# Reading a nanobody's interface with a Streptomyces I36 protein

The starting design is a 121-residue nanobody modelled against a Streptomyces protein of peptidase inhibitor family I36, possibly just one domain of it.

Target: MRRAVHIKAAATALAGAAAFCLLKPAPAVASTAYGCDWPKVCFYLTGDDWSRRAPTAGYEDITRHFQELGPRSKGADWVFNSRNDDRALIRYTFGGRTGEVCLGPNKSLSLGAHTTVTHIKIEDSRAC

Starting nanobody: QVQLQESGGGLVQAGGSLRLSCAASGRTFSINSMGWFRQAPGTEREFVAAIGWSGGSTYYADSVKGRFTISIDKAKNTVYLQMNSLKPEDTAVYYCAAAIPEGPGVTIFYWGQGTQVTVSS

Co-folded model of the target and the binder:
Amino acid sequence: MRRAVHIKAAATALAGAAAFCLLKPAPAVASTAYGCDWPKVCFYLTGDDWSRRAPTAGYEDITRHFQELGPRSKGADWVFNSRNDDRALIRYTFGGRTGEVCLGPNKSLSLGAHTTVTHIKIEDSRAC
Amino acid sequence: QVQLQESGGGLVQAGGSLRLSCAASGRTFSINSMGWFRQAPGTEREFVAAIGWSGGSTYYADSVKGRFTISIDKAKNTVYLQMNSLKPEDTAVYYCAAAIPEGPGVTIFYWGQGTQVTVSS
Repeated sequence: MRRAVHIKAAATALAGAAAFCLLKPAPAVASTAYGCDWPKVCFYLTGDDWSRRAPTAGYEDITRHFQELGPRSKGADWVFNSRNDDRALIRYTFGGRTGEVCLGPNKSLSLGAHTTVTHIKIEDSRAC
Repeated sequence: QVQLQESGGGLVQAGGSLRLSCAASGRTFSINSMGWFRQAPGTEREFVAAIGWSGGSTYYADSVKGRFTISIDKAKNTVYLQMNSLKPEDTAVYYCAAAIPEGPGVTIFYWGQGTQVTVSS
């Protein structure tokens, strides 16, 4: 029995050099790169959403605590930080364990089949 | 945590050659792969070439196959793009990118600032 995980893991296997073929690049300067309006951190539920430059959710508030992601952002395959001066901390789960990644300004993040983004905190600091 | 700096762009005649370099600095030990993209005025930025950090896996856009060669010098944390048989259609700003795993199934893509390549008739 093949699990749906295998298909998502195959997409994750594109995180190497092959993943660049699927990377839809945008200008380095923040604006509406990847369909993401400044000053949002945009989430893309699927690779198709990413390829179409069609974010499924966006967040823009600087907060003191992590915000739980909603149904249009939780488990997204891609995240883009359109901000120029603010980092986004992204919390995720993998195999039942919790991890955290810092997504700096104008950076994009790819997430694989077994990794589920769950929370975001935008901070007034550009350095990770 | 990784900075990318392109160099080697410039003005060249059609049929000529040019070699681009992209030096990575910072926490470069985690680089999984590097690649090149380009953007001409009024167009979308498009994929050009990519290489795995081990040097074994290479990928090229159809429009550059046989003319461009991507290579890597791991000791210098540098990726190169050798561009031969250049055409005016290759005129663009060329951007370097690096893929860095930051956790299980978690990859961040870093970008350079770009270097201009102009191919004249």

Numbering runs sequentially along each chain, not by an antibody scheme. The structures and binding effects described here are computed estimates, and none has been measured.

The nanobody's CDR3 lies along a target strand, making backbone hydrogen bonds from G105, T107 and F109 to target G112, S110 and S108. Binder F37, F47, A50, A97, A99 and F109 gather around F20 on a target helix, while binder E44 forms a salt bridge with target R53. Each mutant is compared with the template, the best design up to that point.

## Along CDR3

T107Q is expected to reduce affinity sharply. In the template, T107 exchanges a backbone hydrogen bond with target S110, but the mutant cannot be placed confidently on the target. Glutamine has the same backbone groups, so the loss may involve threonine's short, β-branched side chain, which suits an extended strand.

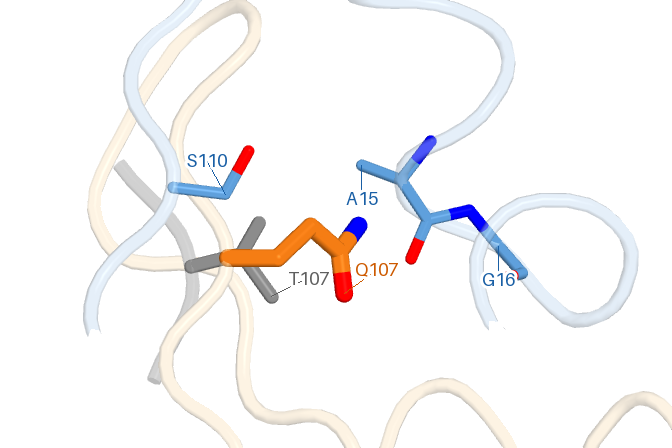
T107Q laid onto the template's pose near target A15, G16 and S110, with the old side chain gray, the new one orange and target residues blue. The close-ups each come from a single predicted structure, whose polar contacts are dashed; only those that persist from model to model count as bonds in the text.

The calculation strongly disfavors P104T. The proline rests against target Y92 and F94, and its backbone hydrogen-bonds to target T115. With threonine, no reliable binding mode emerges. Proline probably both restrains the loop and offers the aromatic rings a nonpolar surface.

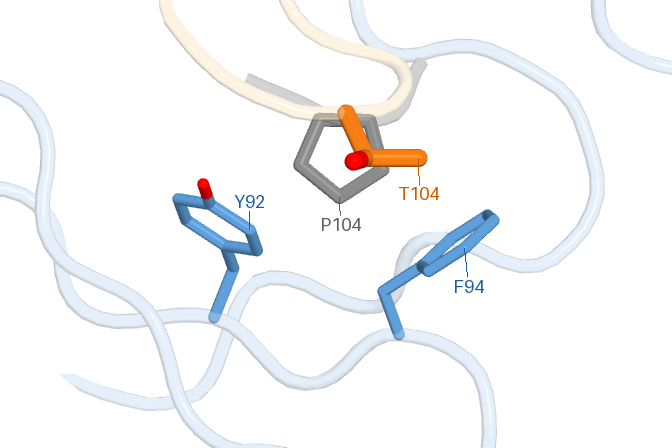
P104T beside target Y92 and F94.

A98S, at the base of CDR3, is expected to reduce affinity. The alanine only grazes target F20, yet the serine mutant's placement is uncertain. So faint a contact does not explain the result, though the added hydroxyl may disturb the nanobody's own packing.

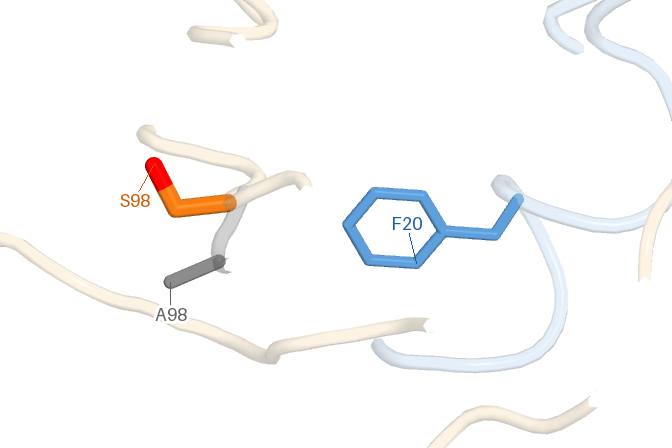
A98S with target F20.

For T107L, the expected drop in affinity is large. The pose is again unreliable, so the backbone bond to target S110 cannot be assessed. Polar glutamine and nonpolar leucine are both longer than threonine and lack its β-branch, which suggests that shape matters here.

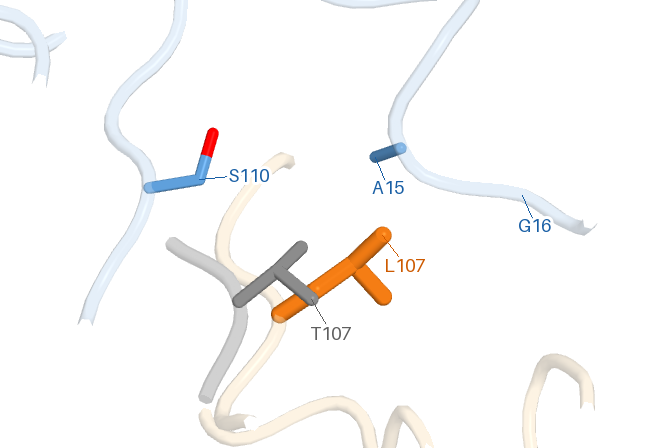
T107L laid onto the template's pose near target A15, G16 and S110.

## Around the target helix

S33T, in CDR1, is expected to enhance affinity and becomes the template. Serine lies against target G16 and A17 and hydrogen-bonds to the A17 backbone. Threonine gives up that bond and the G16 contact, keeps touching A17 and reaches target F20. Elsewhere, binder F109 gains target S110 and binder A50 loses A17. The extra methyl group plausibly helps enclose the F20 ring.

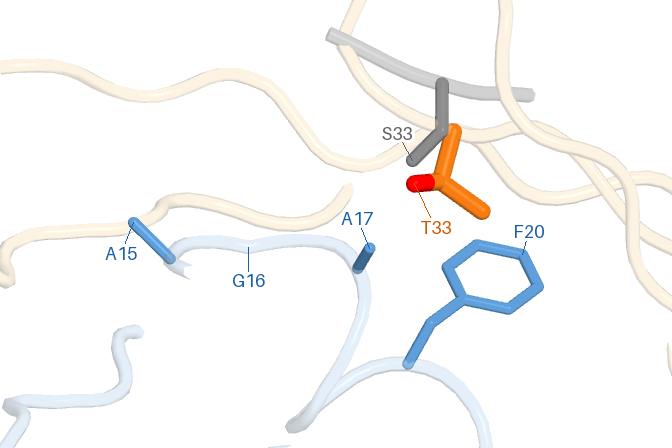
S33T beside target A15, G16, A17 and F20.

I100V leaves predicted affinity about the same and is not kept. Neither side chain at this CDR3 position touches the target steadily, so removing a carbon probably costs little. Binder R45 merely trades target A26 for K24.

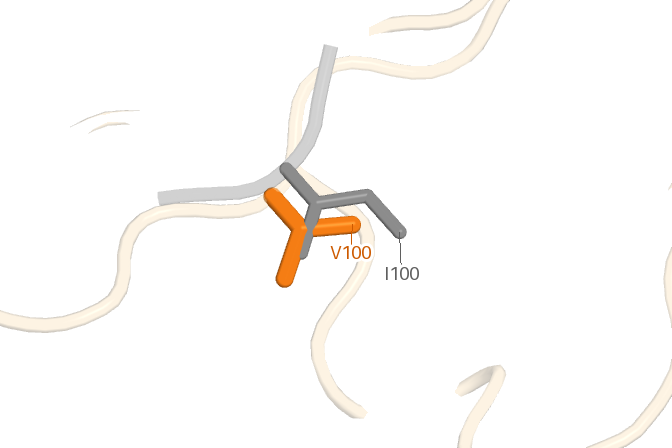
I100V, with no target residue close enough to draw.

A99T is strongly disfavored by the calculation. Threonine meets target F20 as alanine does, but binder F37 and W111 lose target L23, and binder I108 loses target L103. Binder V106 gains target L111, evidently too little to compensate. Extra bulk beside F20 may push the surrounding surfaces apart.

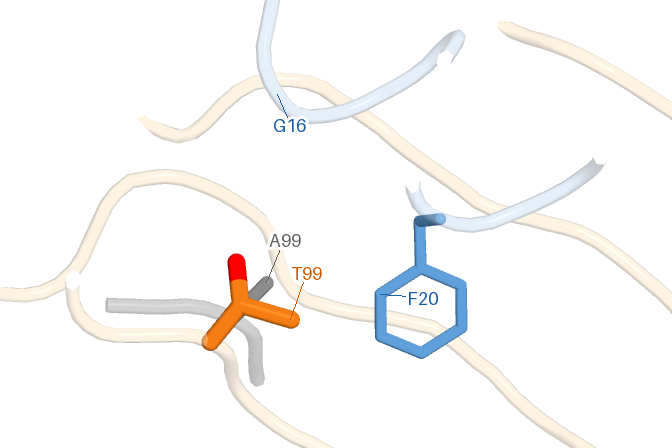
A99T beside target G16 and F20.

## The CDR3 strand and the CDR2 loop

The calculation favors I108V, which joins S33T in the template. Isoleucine contacts target L103 and L109, whereas valine touches only L109, and binder V106 also loses its contact with L109. Lost contacts do not account for an improvement. Valine may simply fit more easily while keeping the β-branch that suits a strand.

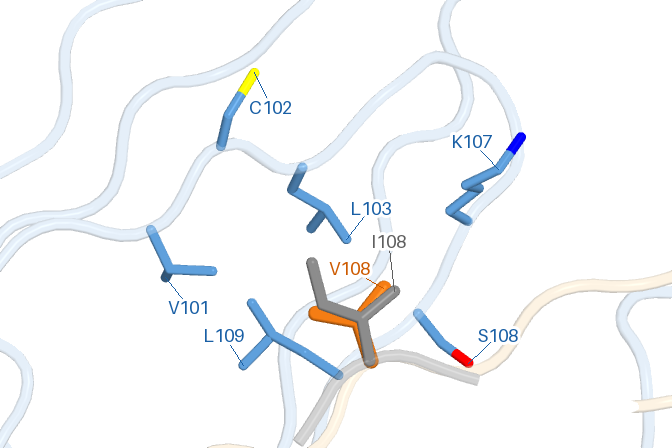
I108V facing target V101, L103 and L109.

G55D is expected to enhance affinity, and it too is carried forward. Neither glycine nor aspartate at this CDR2 position makes a lasting contact with the target, so the interface offers no direct explanation. An effect on the loop's shape or the nanobody's surface charge is possible.

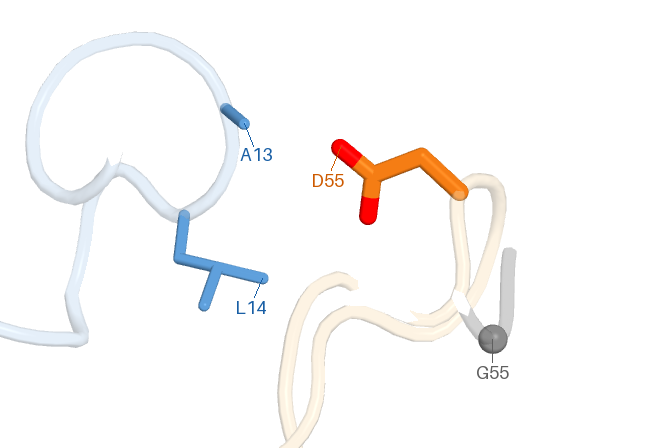
G55D near target A13 and L14, with the previous template laid onto the new pose.

With Y110F, affinity is expected to fall steeply. Both rings lie against target K107, and the only other change is a new contact between binder E102 and target V101. The contacts leave this loss unexplained. Tyrosine's hydroxyl may suit the polar surroundings of a lysine or support CDR3 itself.

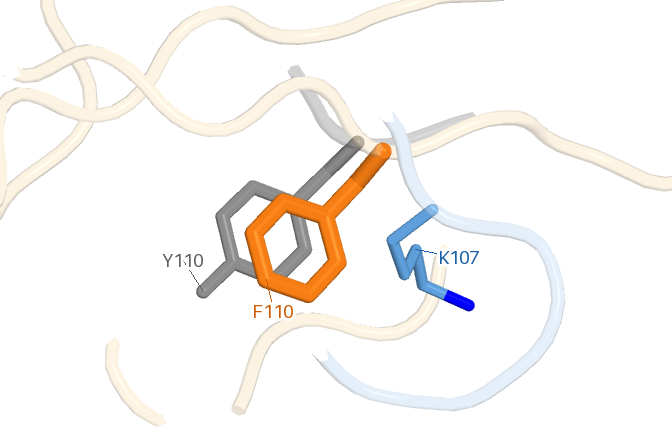
Y110F beside target K107.

## CDR3 side chains facing the helix and sheet

A99L is expected to reduce affinity greatly. Leucine keeps alanine's contact with target F20 and extends to target G16, but the nanobody shifts and binder V108 loses target L109. Taken with A99T, this suggests that the space beside F20 holds little more than a methyl group, whether the replacement is polar or not.

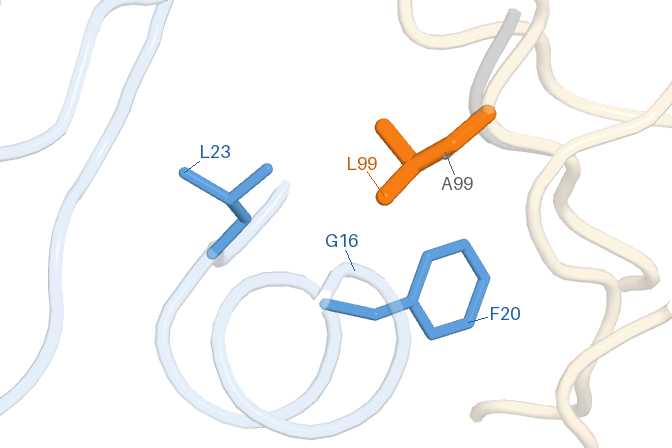
A99L near target G16, F20 and L23, with the template laid onto the new pose.

V108Y is heavily disfavored by the calculation. Valine sits against target L109, while the tyrosine mutant finds no dependable pose. Valine ranks above isoleucine and far above tyrosine, consistent with a tight site that prefers a compact aliphatic side chain.

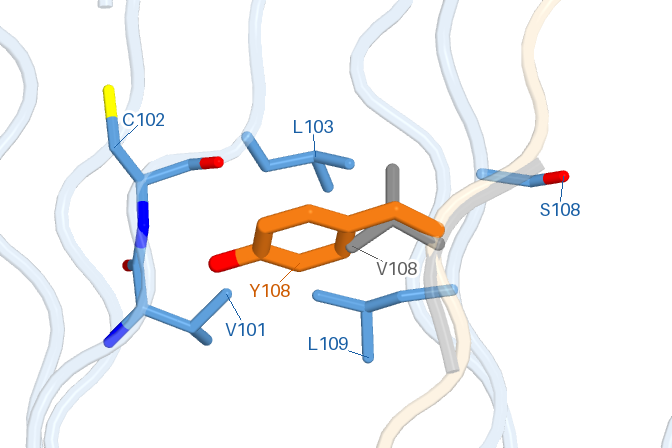
V108Y laid onto the template's pose near target V101, L103 and L109.

## The CDR3 turn and the CDR2 flank

G105M brings a large expected reduction in affinity. Methionine preserves glycine's backbone hydrogen bond with target G112 and adds contacts with G112 and target F94. However, binder P104 loses its bond to target T115, and binder V108 and F109 both lose target L109. The new side chain seems to make room for itself at its neighbors' expense.

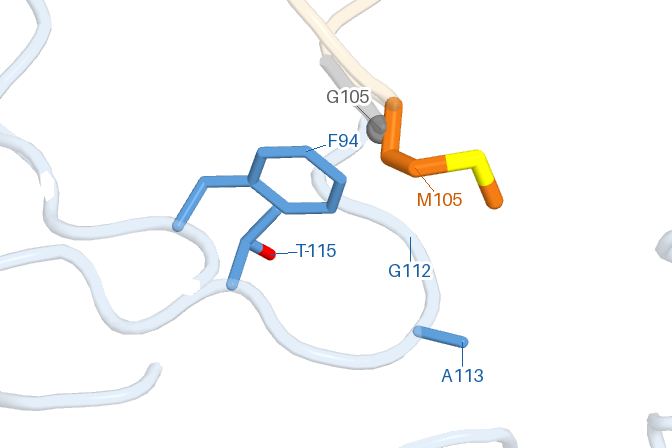
G105M among target F94, G112, A113 and T115.

The calculation also strongly disfavors G105L. Leucine keeps the G112 bond and touches target F94 and G112. In CDR1, N32 gains a hydrogen bond to the target G16 backbone, and T33 regains contact and a hydrogen bond with target A17. Against that, binder P104 loses target Y92 and T115, and binder V108 loses target L109. The gains at the helix apparently cannot offset a loosened CDR3.

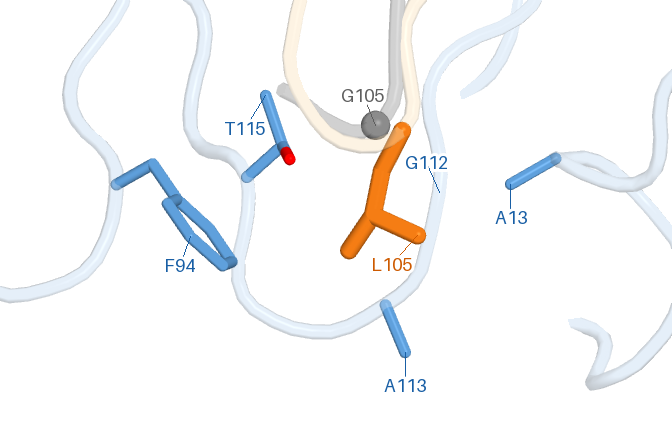
G105L among target F94, G112, A113 and T115.

S57D is essentially neutral in the calculation, so the template stays as it is. Neither residue at this CDR2 position engages the target consistently. Binder N32 gains a hydrogen bond to the target G16 backbone and binder E44 touches target P25, without an evident benefit. An added aspartate in CDR2 is therefore not favorable in itself.

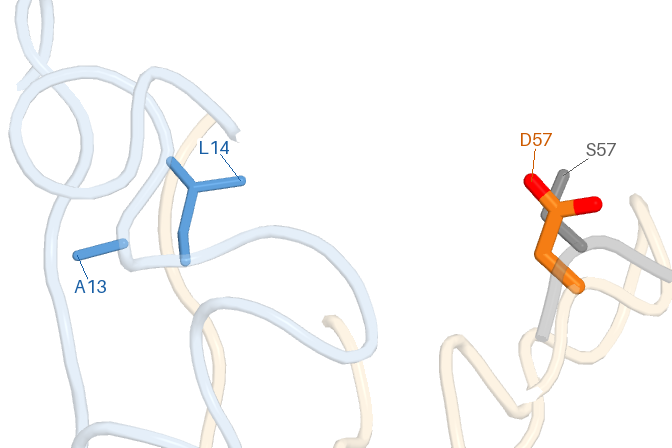
S57D near target A13 and L14.

G105Q is expected to reduce affinity severely. Where glycine supports the backbone bond to target G112, glutamine leaves the pose in doubt. A polar side chain thus appears no more acceptable here than a nonpolar one.

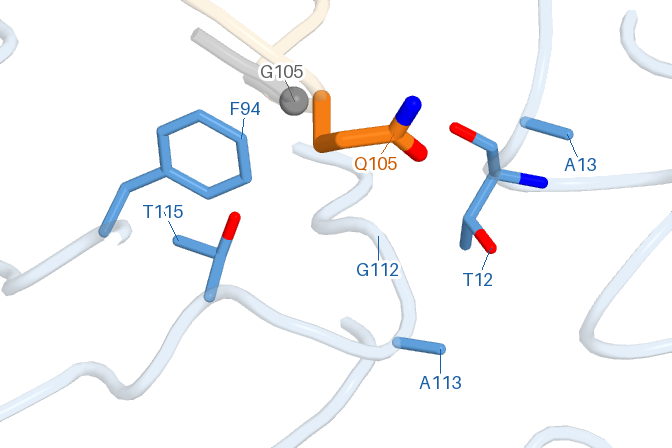
G105Q near target F94, G112, A113 and T115.

G105I is likewise strongly disfavored by the calculation. There is no trustworthy model in which to check the bond to target G112. Since flexible, branched, polar and nonpolar replacements all fare badly, the turn probably depends on glycine's small size or on backbone angles that other residues adopt with difficulty.

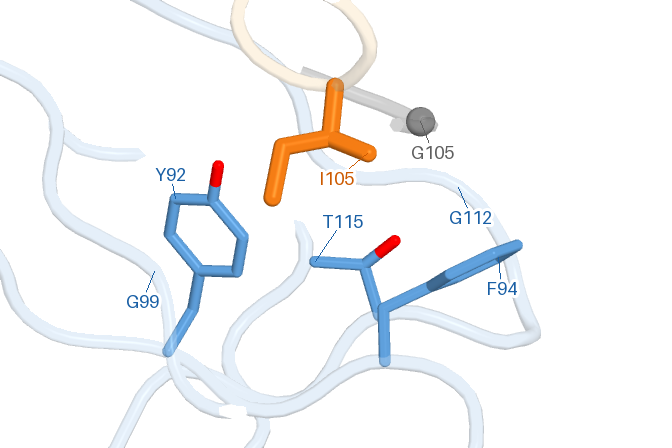
G105I laid onto the template's pose near target Y92, F94, G112 and T115.

## What the target wants from a binder

The best design is S33T/G55D/I108V. The calculation favors it strongly over the start and models its interface confidently.

Final nanobody: QVQLQESGGGLVQAGGSLRLSCAASGRTFSINTMGWFRQAPGTEREFVAAIGWSDGSTYYADSVKGRFTISIDKAKNTVYLQMNSLKPEDTAVYYCAAAIPEGPGVTVFYWGQGTQVTVSS

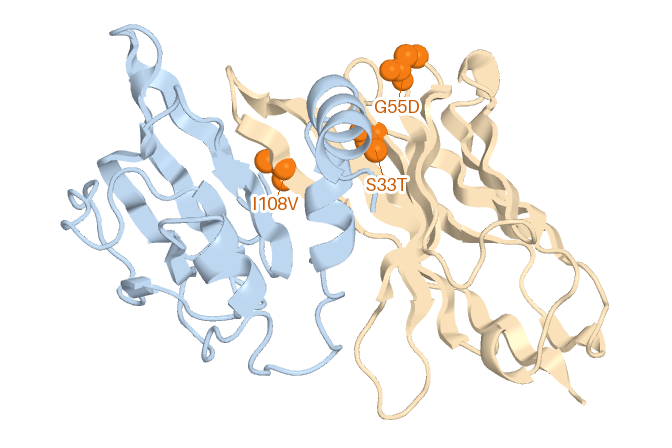
The final complex, with the target pale blue, the binder pale orange and the side chains that differ from the start as orange spheres.

The predictions favor a CDR3 whose backbone pairs with target S108, S110 and G112. Along it, they prefer proline at 104 against target Y92 and F94, glycine at 105, threonine at 107, a compact valine at 108 against target L109, and tyrosine at 110 beside target K107.

At the helix, they favor enclosing target F20 with the binder's aromatic F37, F47 and F109 and its small T33, A50, A97 and A99. Binder W111 covers target L23 and P25, and E44 pairs with target R53. Of these positions, only 33 and 99 were varied, so the other roles rest on the modelled structure alone. Aspartate at 55 is favored without a clear structural reason.

The predictions argue against adding bulk at binder positions 99, 105, 107 and 108, swapping P104 for threonine or A98 for serine, and removing the Y110 hydroxyl. In these models, a new contact is worth little if it unsettles CDR3's fit along the target strand.